# Antibody substitutions at the surface of a TfoX domain

The target was a TfoX N-terminal domain-containing protein from Microbacterium, and the sequence used may represent just one domain of it. The site lay across several strands and neighboring loops, where charged side chains mingled with hydrophobic ones. All structures and binding outcomes described here were computed rather than measured.

Target sequence: MAESGLEEKRMFGTRAFLLNGRILVGTRKAGVLLVRVSEERGTELLTEPGVSVAVMGKKSMGASWLDIDPAVIEADEELMFWVDAARESAAD

The binder was an antibody Fv, which began without a reliably modelled position on the target.

Starting design: VH: EVHLQQSGPELVKPGASVKMSCKTSGYTSDDYLMHWMKQSHGKSLEWIGGIIPILELVTYNQKFKVRATLTVGRSSSTAYMDLRSLTSEDSAVYYCVREEKKGGDPSDVWGAGTTVTVSS VL: DIVLTQSPGSLTVSLGQRATISCRASESLIESGNNYLHWYQQKPGQSPKLLIYRASRLAFGIPARFNGSGSGTDFALTINPVEADDVATYFCQQNKHGVFTFGGGTKLEIK

Structure prediction before any mutation:
């Protein structure tokens, strides 16, 4: 019924994907993709090129919040990989 | 329960600046959107701007863009608005508003407001 | 900026009656099939509270005696029946282009 809970929303002119009102994926300044994952999954993904821990001001957000360099996201297929990764982490 | 605690009233002279704060208590997350609103006595609301801290996105009403700055503190539990070059027209109550949802429907949380009085 | 014009400026009704407040936008508020017009209630001495979003949907916890209607440029908030707790000022608000504007407000009083 409402099992998905996934919503794509424009926030200040940018696209964001939310699950149950919480941000899973969004676009930060300079086109950087912000992705929410489990800490375990984030640690695995940090070995990938273009992936780093998000920083909010001076605060490191830990391995559960990843910044993805737009240079490694060439098409919607790569974007959906990140959306799926975030969604799978939230489901567990 | 999410609650917003705004800083206390300000009495300032024309030309001064004020920096007001809005602290979230209760359940807190970093993925929120905060708006700032102005309401002059007996009048309607004006939107000053908004901030989404985790996305590092800030947007402003053009009327306020030169004089207003929206920021967050180290932990993001406190949002700030700095308003510069004040005139008597800036005397108003200023609200912070955190967008929230409950049961799939909007359930926005408002602070009680910060009263700014600019002496004439 | 999109201008929202509310009418009337003030309204006095008896308990149990219907109150209707009008909001007219200077341009259509439709985007992707949704009307980006919202209604707020502000009781004396209190912060505003969201009542209706996207023209006709109740915000969380809002009783069904509040009803939003209209589309495009012409919108209405209906309160039926009016209760003593409804003494407040009501504002419409739009956010179609990312710049939020509000109507001038309608003060509701109980006779």
């Amino acid at each position: 019924m409402a099992e998905s809970g996934l919503e794509e929303k424009r926030m200040f002119g940018t696209r964001a994907f939310l699950l149950n009102g919480r941000i899973l994926v969004g676009t930060r300044k300079a086109g950087v993709l912000l992705v929410r994952v489990s800490e375990e999954r984030g640690t695995e993904l940090l070995t990938e090129p273009g992936v780093s821990v998000a920083v909010m001001g001076k605060k490191s957000m830990g391995a559960s919040w990843l910044d993805i360099d737009p240079a490694v996201i060439e098409a919607d297929e790569e974007l959906m990989f990140w959306v799926d990764a975030a969604r799978e982490s939230a489901a567990d | 329960e999410v609650h917003l605690q705004q800083s206390g009233p300000e009495l300032v002279k024309p030309g001064a600046s004020v920096k007001m704060s809005c602290k979230t208590s209760g359940y807190t997350s970093d993925d929120y959107l905060m708006h700032w609103m102005k309401q002059s006595h007996g009048k309607s609301l004006e939107w000053i701007g908004g901030i989404i801290p985790i996305l590092e996105l800030v947007t402003y009403n053009q009327k306020f863009k030169v004089r207003a700055t929206l920021t967050v503190g180290r932990s993001s539990s406190t949002a700030y608005m700095d308003l510069r070059s004040l005139t008597s027209e800036d005397s108003a109550v200023y609200y912070c508003v955190r967008e929230e949802k409950k049961g799939g429907d909007p359930s926005d949380v408002w602070g009680a407001g910060t009263t700014v009085t600019v002496s004439s | 900026d999109i201008v929202l014009t509310q009418s009337p400026g003030s309204l006095t009704v008896s308990l149990g009656q219907r109150a209707t407040i009008s909001c007219r936008a200077s341009e259509s508020l439709i985007e992707s099939g949704n009307n980006y017009l919202h209604w707020y209630q502000q009781k004396p001495g209190q912060s505003p509270k969201l009542l209706i979003y996207r023209a006709s949907r109740l915000a969380f916890g809002i009783p069904a005696r509040f009803n939003g209607s209209g589309s495009g440029t012409d919108f209405a908030l209906t309160i039926n029946p009016v209760e003593a707790d409804d003494v407040a000022t009501y504002f419409c608000q739009q956010n179609k282009h990312g710049v939020f504007t509000f109507g001038g407000g309608t003060k509701l009083e109980i006779k």

The prefixes H: and L: mark the antibody's heavy and light chains, and residues without a prefix belong to the target. Numbering runs sequentially along each chain and follows no antibody convention. Each variant was built on, and compared with, the working design, meaning the best one up to that point.

## Phenylalanine in place of H:Leu57, aspartate in place of H:Glu99

Phenylalanine in place of H:Leu57 in CDR-H2, together with aspartate in place of H:Glu99 in CDR-H3, was predicted to be harmful. The first added aromatic bulk and the second shortened an acidic side chain. Neither this variant nor its parent could be placed on the target with confidence, so no contacts explained the difference. The starting sequence remained the working design.

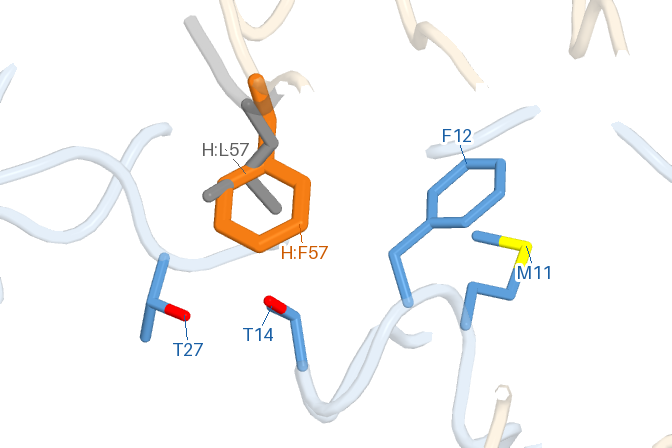
Phenylalanine in place of H:Leu57 near target Met11, Phe12, Thr14 and Thr27, with the old side chain in gray, the new one in orange and the target's residues in blue. Here and below, any dashes link polar atoms that lie close in one sampled model; the discussion ignores those that don't recur across predictions.

## Glutamate in place of H:Asp30

With glutamate in place of H:Asp30 in CDR-H1, the modelled interaction got stronger. The antibody now had a defined position, in which H:Glu30 formed a salt bridge with Lys59 and rested against Met61. Glutamate carries the same charge as aspartate on a longer arm, and that reach may have brought the lysine within range. This variant became the working design.

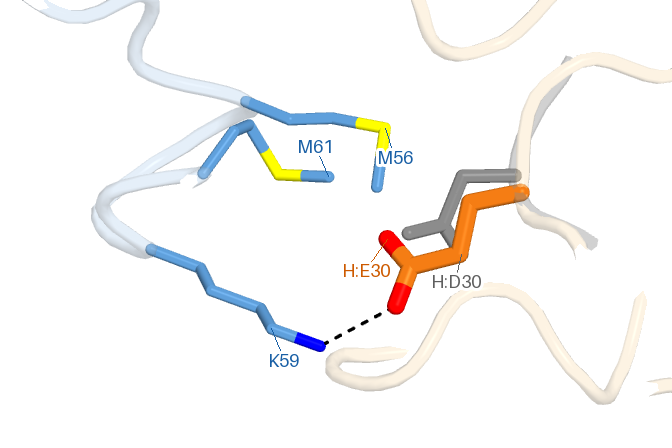
Glutamate in place of H:Asp30, shown with target Met56, Lys59 and Met61.

## Serine in place of H:Asp31

Serine in place of H:Asp31, the next residue in CDR-H1, was predicted to destabilize the complex severely. The aspartate had made a salt bridge with Arg36, hydrogen-bonded to the backbone of Ile23, and lain against Ile23 and Trp65. With serine, the antibody's placement became uncertain again. A short, neutral side chain cannot supply that salt bridge, which suggested that the charge helped anchor the loop. Aspartate stayed.

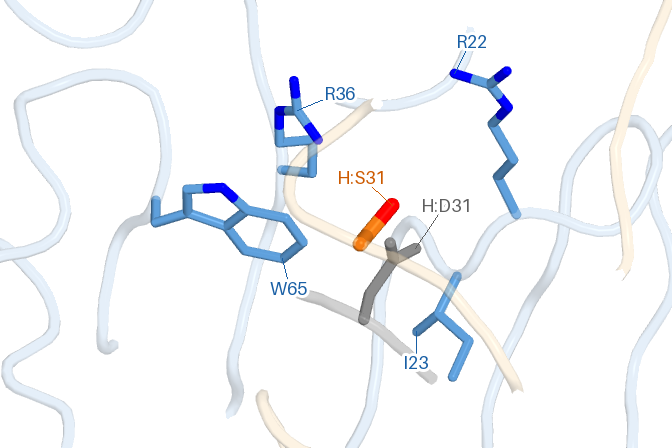
Serine in place of H:Asp31, shown with target Arg22, Ile23, Arg36 and Trp65.

## Tyrosine in place of H:Ser29

Tyrosine in place of H:Ser29, also in CDR-H1, made the modelled interaction much weaker. The serine had only grazed Arg22, yet the variant had no dependable binding position. Losing so light a contact hardly explained this, though a large ring may have crowded the loop. The substitution was dropped.

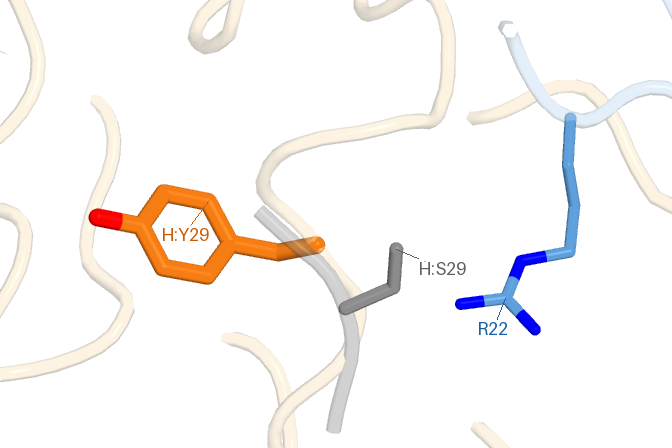
Tyrosine in place of H:Ser29, shown with target Arg22.

## Proline in place of H:Leu57

Proline in place of H:Leu57 was predicted to be very harmful. The leucine had leaned on Thr14, whereas the proline variant could not be positioned reliably. Proline restricts the backbone and lacks leucine's reach, so CDR-H2 may have lost both its shape and a contact. Leucine was retained.

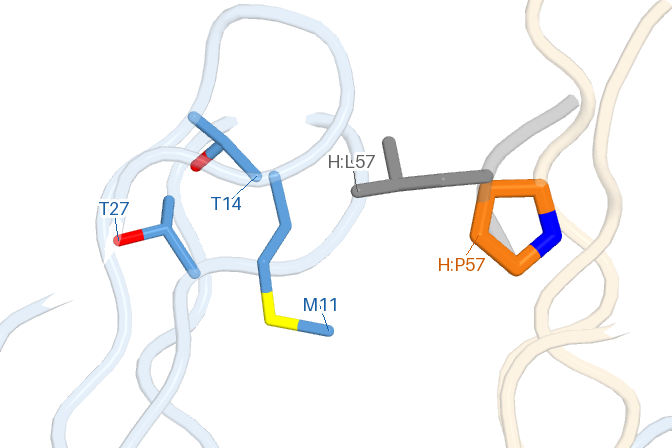
Proline in place of H:Leu57, with the variant laid onto the earlier design's pose beside target Met11, Thr14 and Thr27.

## Tyrosine in place of L:Glu31

In CDR-L1, tyrosine in place of L:Glu31 was predicted to stabilize the complex. The glutamate had made no lasting contact with the target. The tyrosine hydrogen-bonded to Glu8 and lay along Glu8, Lys9 and Arg10. That stretch plausibly suited it, since long charged side chains offer hydrocarbon stems for a ring to rest on as well as polar groups for a hydroxyl.

The heavy chain's contacts shifted too. H:Leu33 traded Phe12 for Met11, H:Glu56 gained a hydrogen bond to the Gly57 backbone, and the framework residue H:Arg74 met Met56, while H:Leu57 left Thr14. The tyrosine was carried forward.

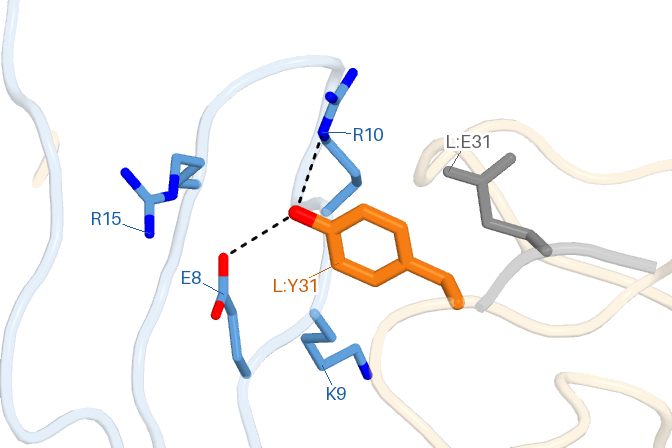
Tyrosine in place of L:Glu31, shown with target Glu8, Lys9, Arg10 and Arg15.

## Leucine in place of H:Gly50

The modelled interaction became far weaker with leucine in place of H:Gly50 in CDR-H2. The glycine had sat at the edge of contact with Phe12, and the variant had no trustworthy placement. Glycine's lack of a side chain may have left room for the target's ring or for neighboring antibody residues. The working design kept it.

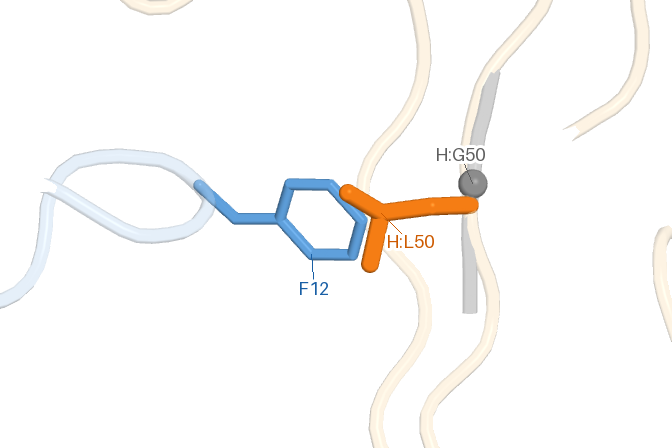
Leucine in place of H:Gly50, with the variant laid onto the earlier design's pose beside target Phe12.

## Asparagine in place of H:Glu100, isoleucine in place of H:Lys101

Asparagine in place of H:Glu100 and isoleucine in place of H:Lys101, both in CDR-H3, were together predicted to stabilize the complex greatly. The glutamate's salt bridge with Arg22 disappeared, and the asparagine found no regular partner. Where the lysine had touched only Gly21, however, the isoleucine nestled against Leu18, Gly21, Arg22 and Ile23.

Elsewhere, H:Leu33 and H:Leu57 gained contact with Phe12, H:Asp31 exchanged its packing against Ile23 and Trp65 for Arg22, and H:Glu30 lost Met61. Covering a largely hydrophobic patch may have outweighed the lost salt bridge, but neither substitution was tested alone. Both entered the working design.

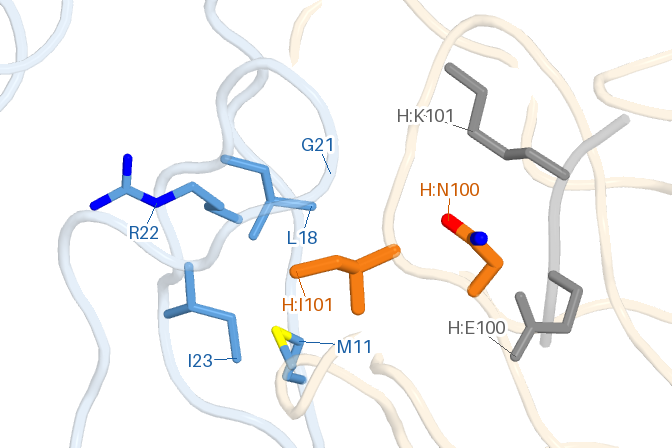
Isoleucine in place of H:Lys101 and asparagine in place of H:Glu100, with the old binder laid onto the new pose beside target Met11, Leu18, Gly21, Arg22 and Ile23.

## Aspartate in place of L:His97

Aspartate in place of L:His97 in CDR-L3 was predicted to be harmless, though it brought no clear gain. The histidine's hydrogen bond to Arg10 became a salt bridge, and the backbone hydrogen bonds to Phe12 and Gly13 persisted. Those main-chain bonds, which either residue could make, may have mattered more than the side chain. Histidine remained.

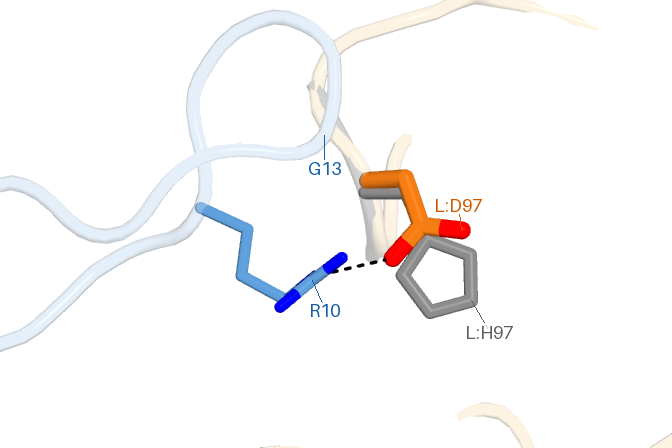
Aspartate in place of L:His97, shown with target Arg10 and Gly13.

## Phenylalanine in place of H:Ile52 and L:Tyr31

Putting phenylalanine in place of both H:Ile52 in CDR-H2 and L:Tyr31 was predicted to do considerable harm. The isoleucine had fitted against Met11 and Phe12, and the tyrosine had covered Glu8 through Arg10. The variant no longer had a clear position on the target. One substitution may have crowded a hydrophobic contact, and the other removed the hydroxyl available to Glu8, but their effects could not be separated. Neither was kept.

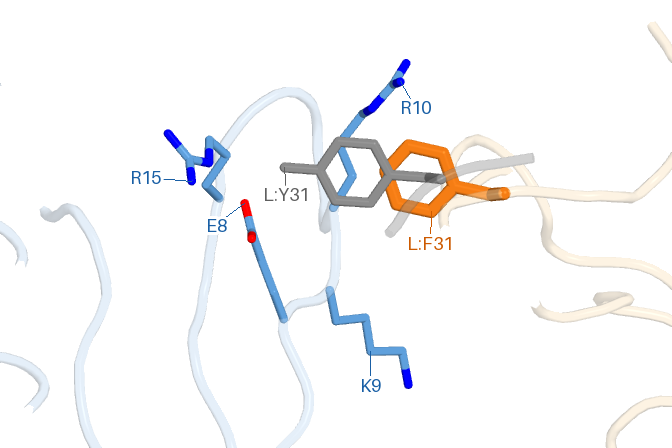
Phenylalanine in place of L:Tyr31, shown with target Glu8, Lys9, Arg10 and Arg15.

## Isoleucine in place of H:Leu33, lysine in place of L:Gly98

Isoleucine in place of H:Leu33 in CDR-H1, combined with lysine in place of L:Gly98 in CDR-L3, left the modelled interaction much weaker. The isoleucine preserved leucine's contacts with Met11 and Phe12. The lysine pressed against Phe12, where glycine had just brushed Arg10, Met11 and Phe12.

Next door, L:His97 lost its backbone hydrogen bond to Phe12, while H:Ile101 parted from Gly21 and Arg22. Replacing a flexible glycine may have disturbed the light-chain loop, although the isoleucine could also have contributed. The pair was discarded.

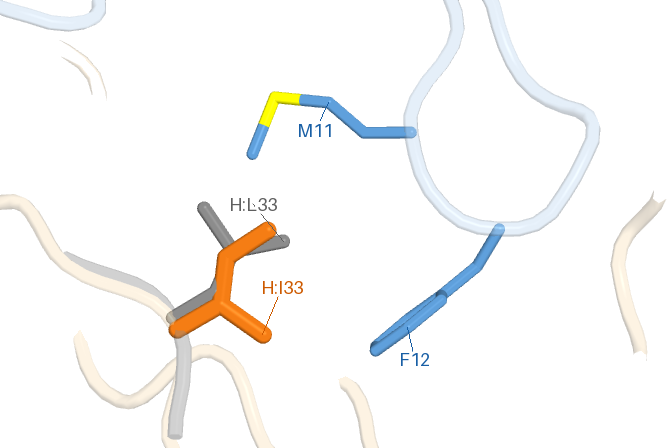
Isoleucine in place of H:Leu33, shown with target Met11 and Phe12.

## Threonine in place of H:Asp31

Threonine in place of H:Asp31 was predicted to be strongly destabilizing. It made contact with Ile23 and Trp65, but gave up the salt bridge to Arg36, the hydrogen bond to the Ile23 backbone and the packing against Arg22. H:Ile101 also lost Leu18, Arg22 and Ile23. Both serine and threonine had now fared poorly here, suggesting that a hydroxyl could not stand in for the carboxylate. Aspartate was again retained.

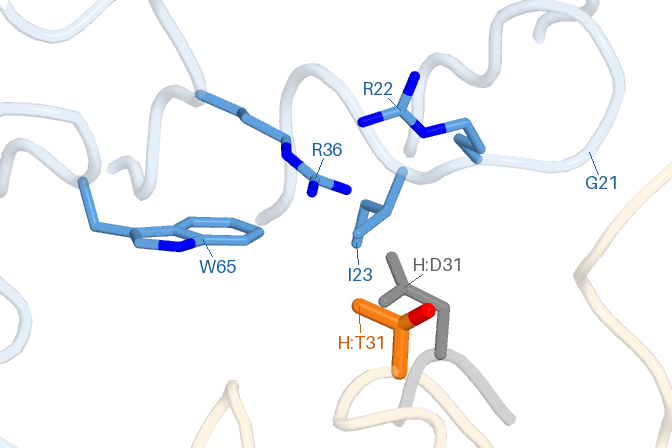
Threonine in place of H:Asp31, shown with target Gly21, Arg22, Ile23, Arg36 and Trp65.

## Phenylalanine in place of L:Tyr36

The modelled interaction was essentially unchanged by phenylalanine in place of L:Tyr36 in CDR-L1. The tyrosine had skimmed Glu7, Glu8 and Lys9, and the phenylalanine skimmed only Lys9. With such marginal contact, the hydroxyl apparently contributed little in this design. The tyrosine stayed.

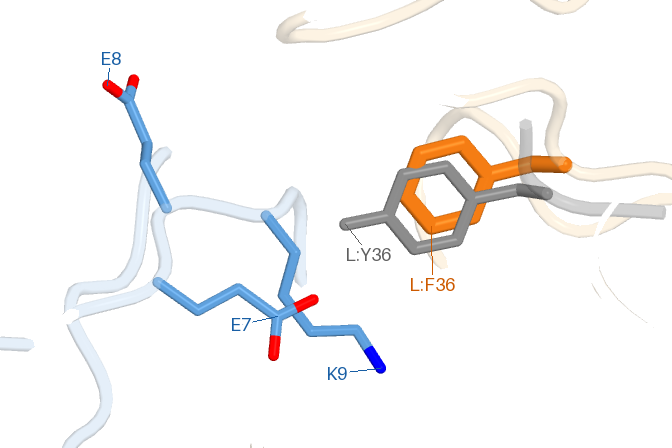
Phenylalanine in place of L:Tyr36, shown with target Glu7, Glu8 and Lys9.

## Proline in place of H:Leu33

Proline in place of H:Leu33 was predicted to be helpful. It kept leucine's contact with Met11 but no longer reached Phe12. Meanwhile, H:Asp31 regained packing against Ile23, H:Ile54 met Met56 and H:Leu57 met Arg28, although H:Ile101 lost Arg22 and Ile23. The local contacts alone did not explain the gain. A compact, rigid residue may have steadied CDR-H1 or let the neighboring loop settle closer. This variant became the working design.

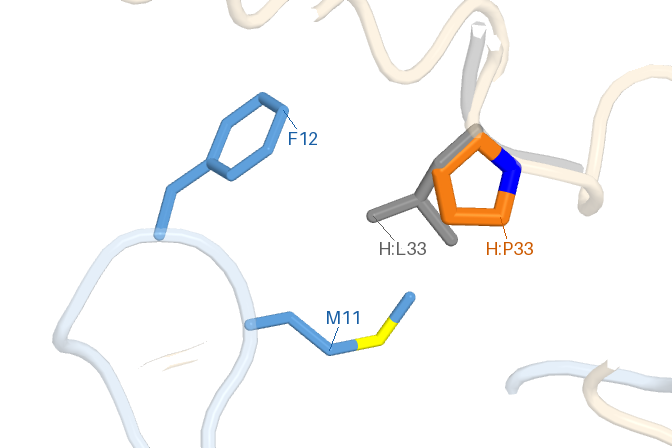
Proline in place of H:Leu33, shown with target Met11 and Phe12.

## Isoleucine in place of H:Val58

Isoleucine in place of H:Val58 in CDR-H2 was predicted to be neutral. Valine had made only glancing contact with Phe12, and isoleucine had no consistent target contact, so the extra carbon probably had little to act on. Valine was kept.

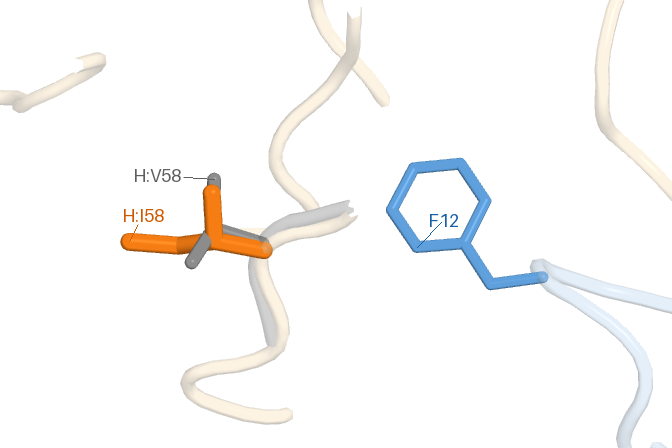
Isoleucine in place of H:Val58, shown with target Phe12.

## The final design

The best design overall carried H:Glu30, H:Pro33, H:Asn100, H:Ile101 and L:Tyr31. Its modelled interaction was far stronger than that of the start, and its interface was predicted with confidence.

Final design: VH: EVHLQQSGPELVKPGASVKMSCKTSGYTSEDYPMHWMKQSHGKSLEWIGGIIPILELVTYNQKFKVRATLTVGRSSSTAYMDLRSLTSEDSAVYYCVRENIKGGDPSDVWGAGTTVTVSS VL: DIVLTQSPGSLTVSLGQRATISCRASESLIYSGNNYLHWYQQKPGQSPKLLIYRASRLAFGIPARFNGSGSGTDFALTINPVEADDVATYFCQQNKHGVFTFGGGTKLEIK

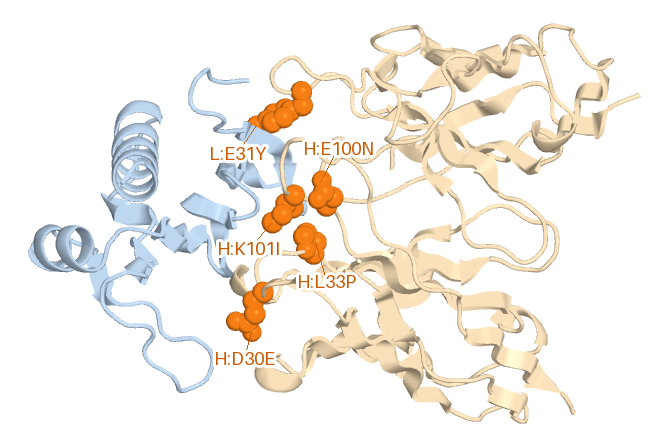
The whole final complex, with the target in pale blue, the binder in pale orange and the side chains that differ from the start as orange spheres.

## What this target wants from a binder

The predictions favored a hydrophobic center around Met11 and Phe12. H:Pro33 and H:Ile52 met the methionine, while H:His35, H:Ile52, H:Leu57, H:Thr59 and L:Val99 surrounded the phenylalanine. Aliphatic side chains extended this coverage, with H:Ile54 against Met56 and Trp65, H:Leu55 against Ile23, Gly26, Arg28 and Leu34, and H:Ile101 against Leu18 and Gly21.

Around that center, the models favored complementary charges. The best-supported need was for aspartate at H:31, facing Arg36 and the Ile23 backbone. H:Glu56 paired with Arg28, H:Glu99 with Lys9 and L:Arg54 with Glu7, though these pairs were never tested individually, and L:Arg54 also lay near the like-charged Lys9. Glutamate at H:30 helped early, but was not among the final contacts.

On the light chain, the predictions favored tyrosine at L:31 along Glu8 to Arg10, and a CDR-L3 backbone able to hydrogen-bond with Phe12 and Gly13. The conservative changes at L:36 and H:58, and aspartate at L:97, made little difference.

The predictions argued against small neutral residues at H:31, bulky ones at H:29 or H:50, and proline at H:57. Phenylalanine at H:52 or L:31 and lysine at L:98 also warranted caution, though each was tried only alongside another substitution.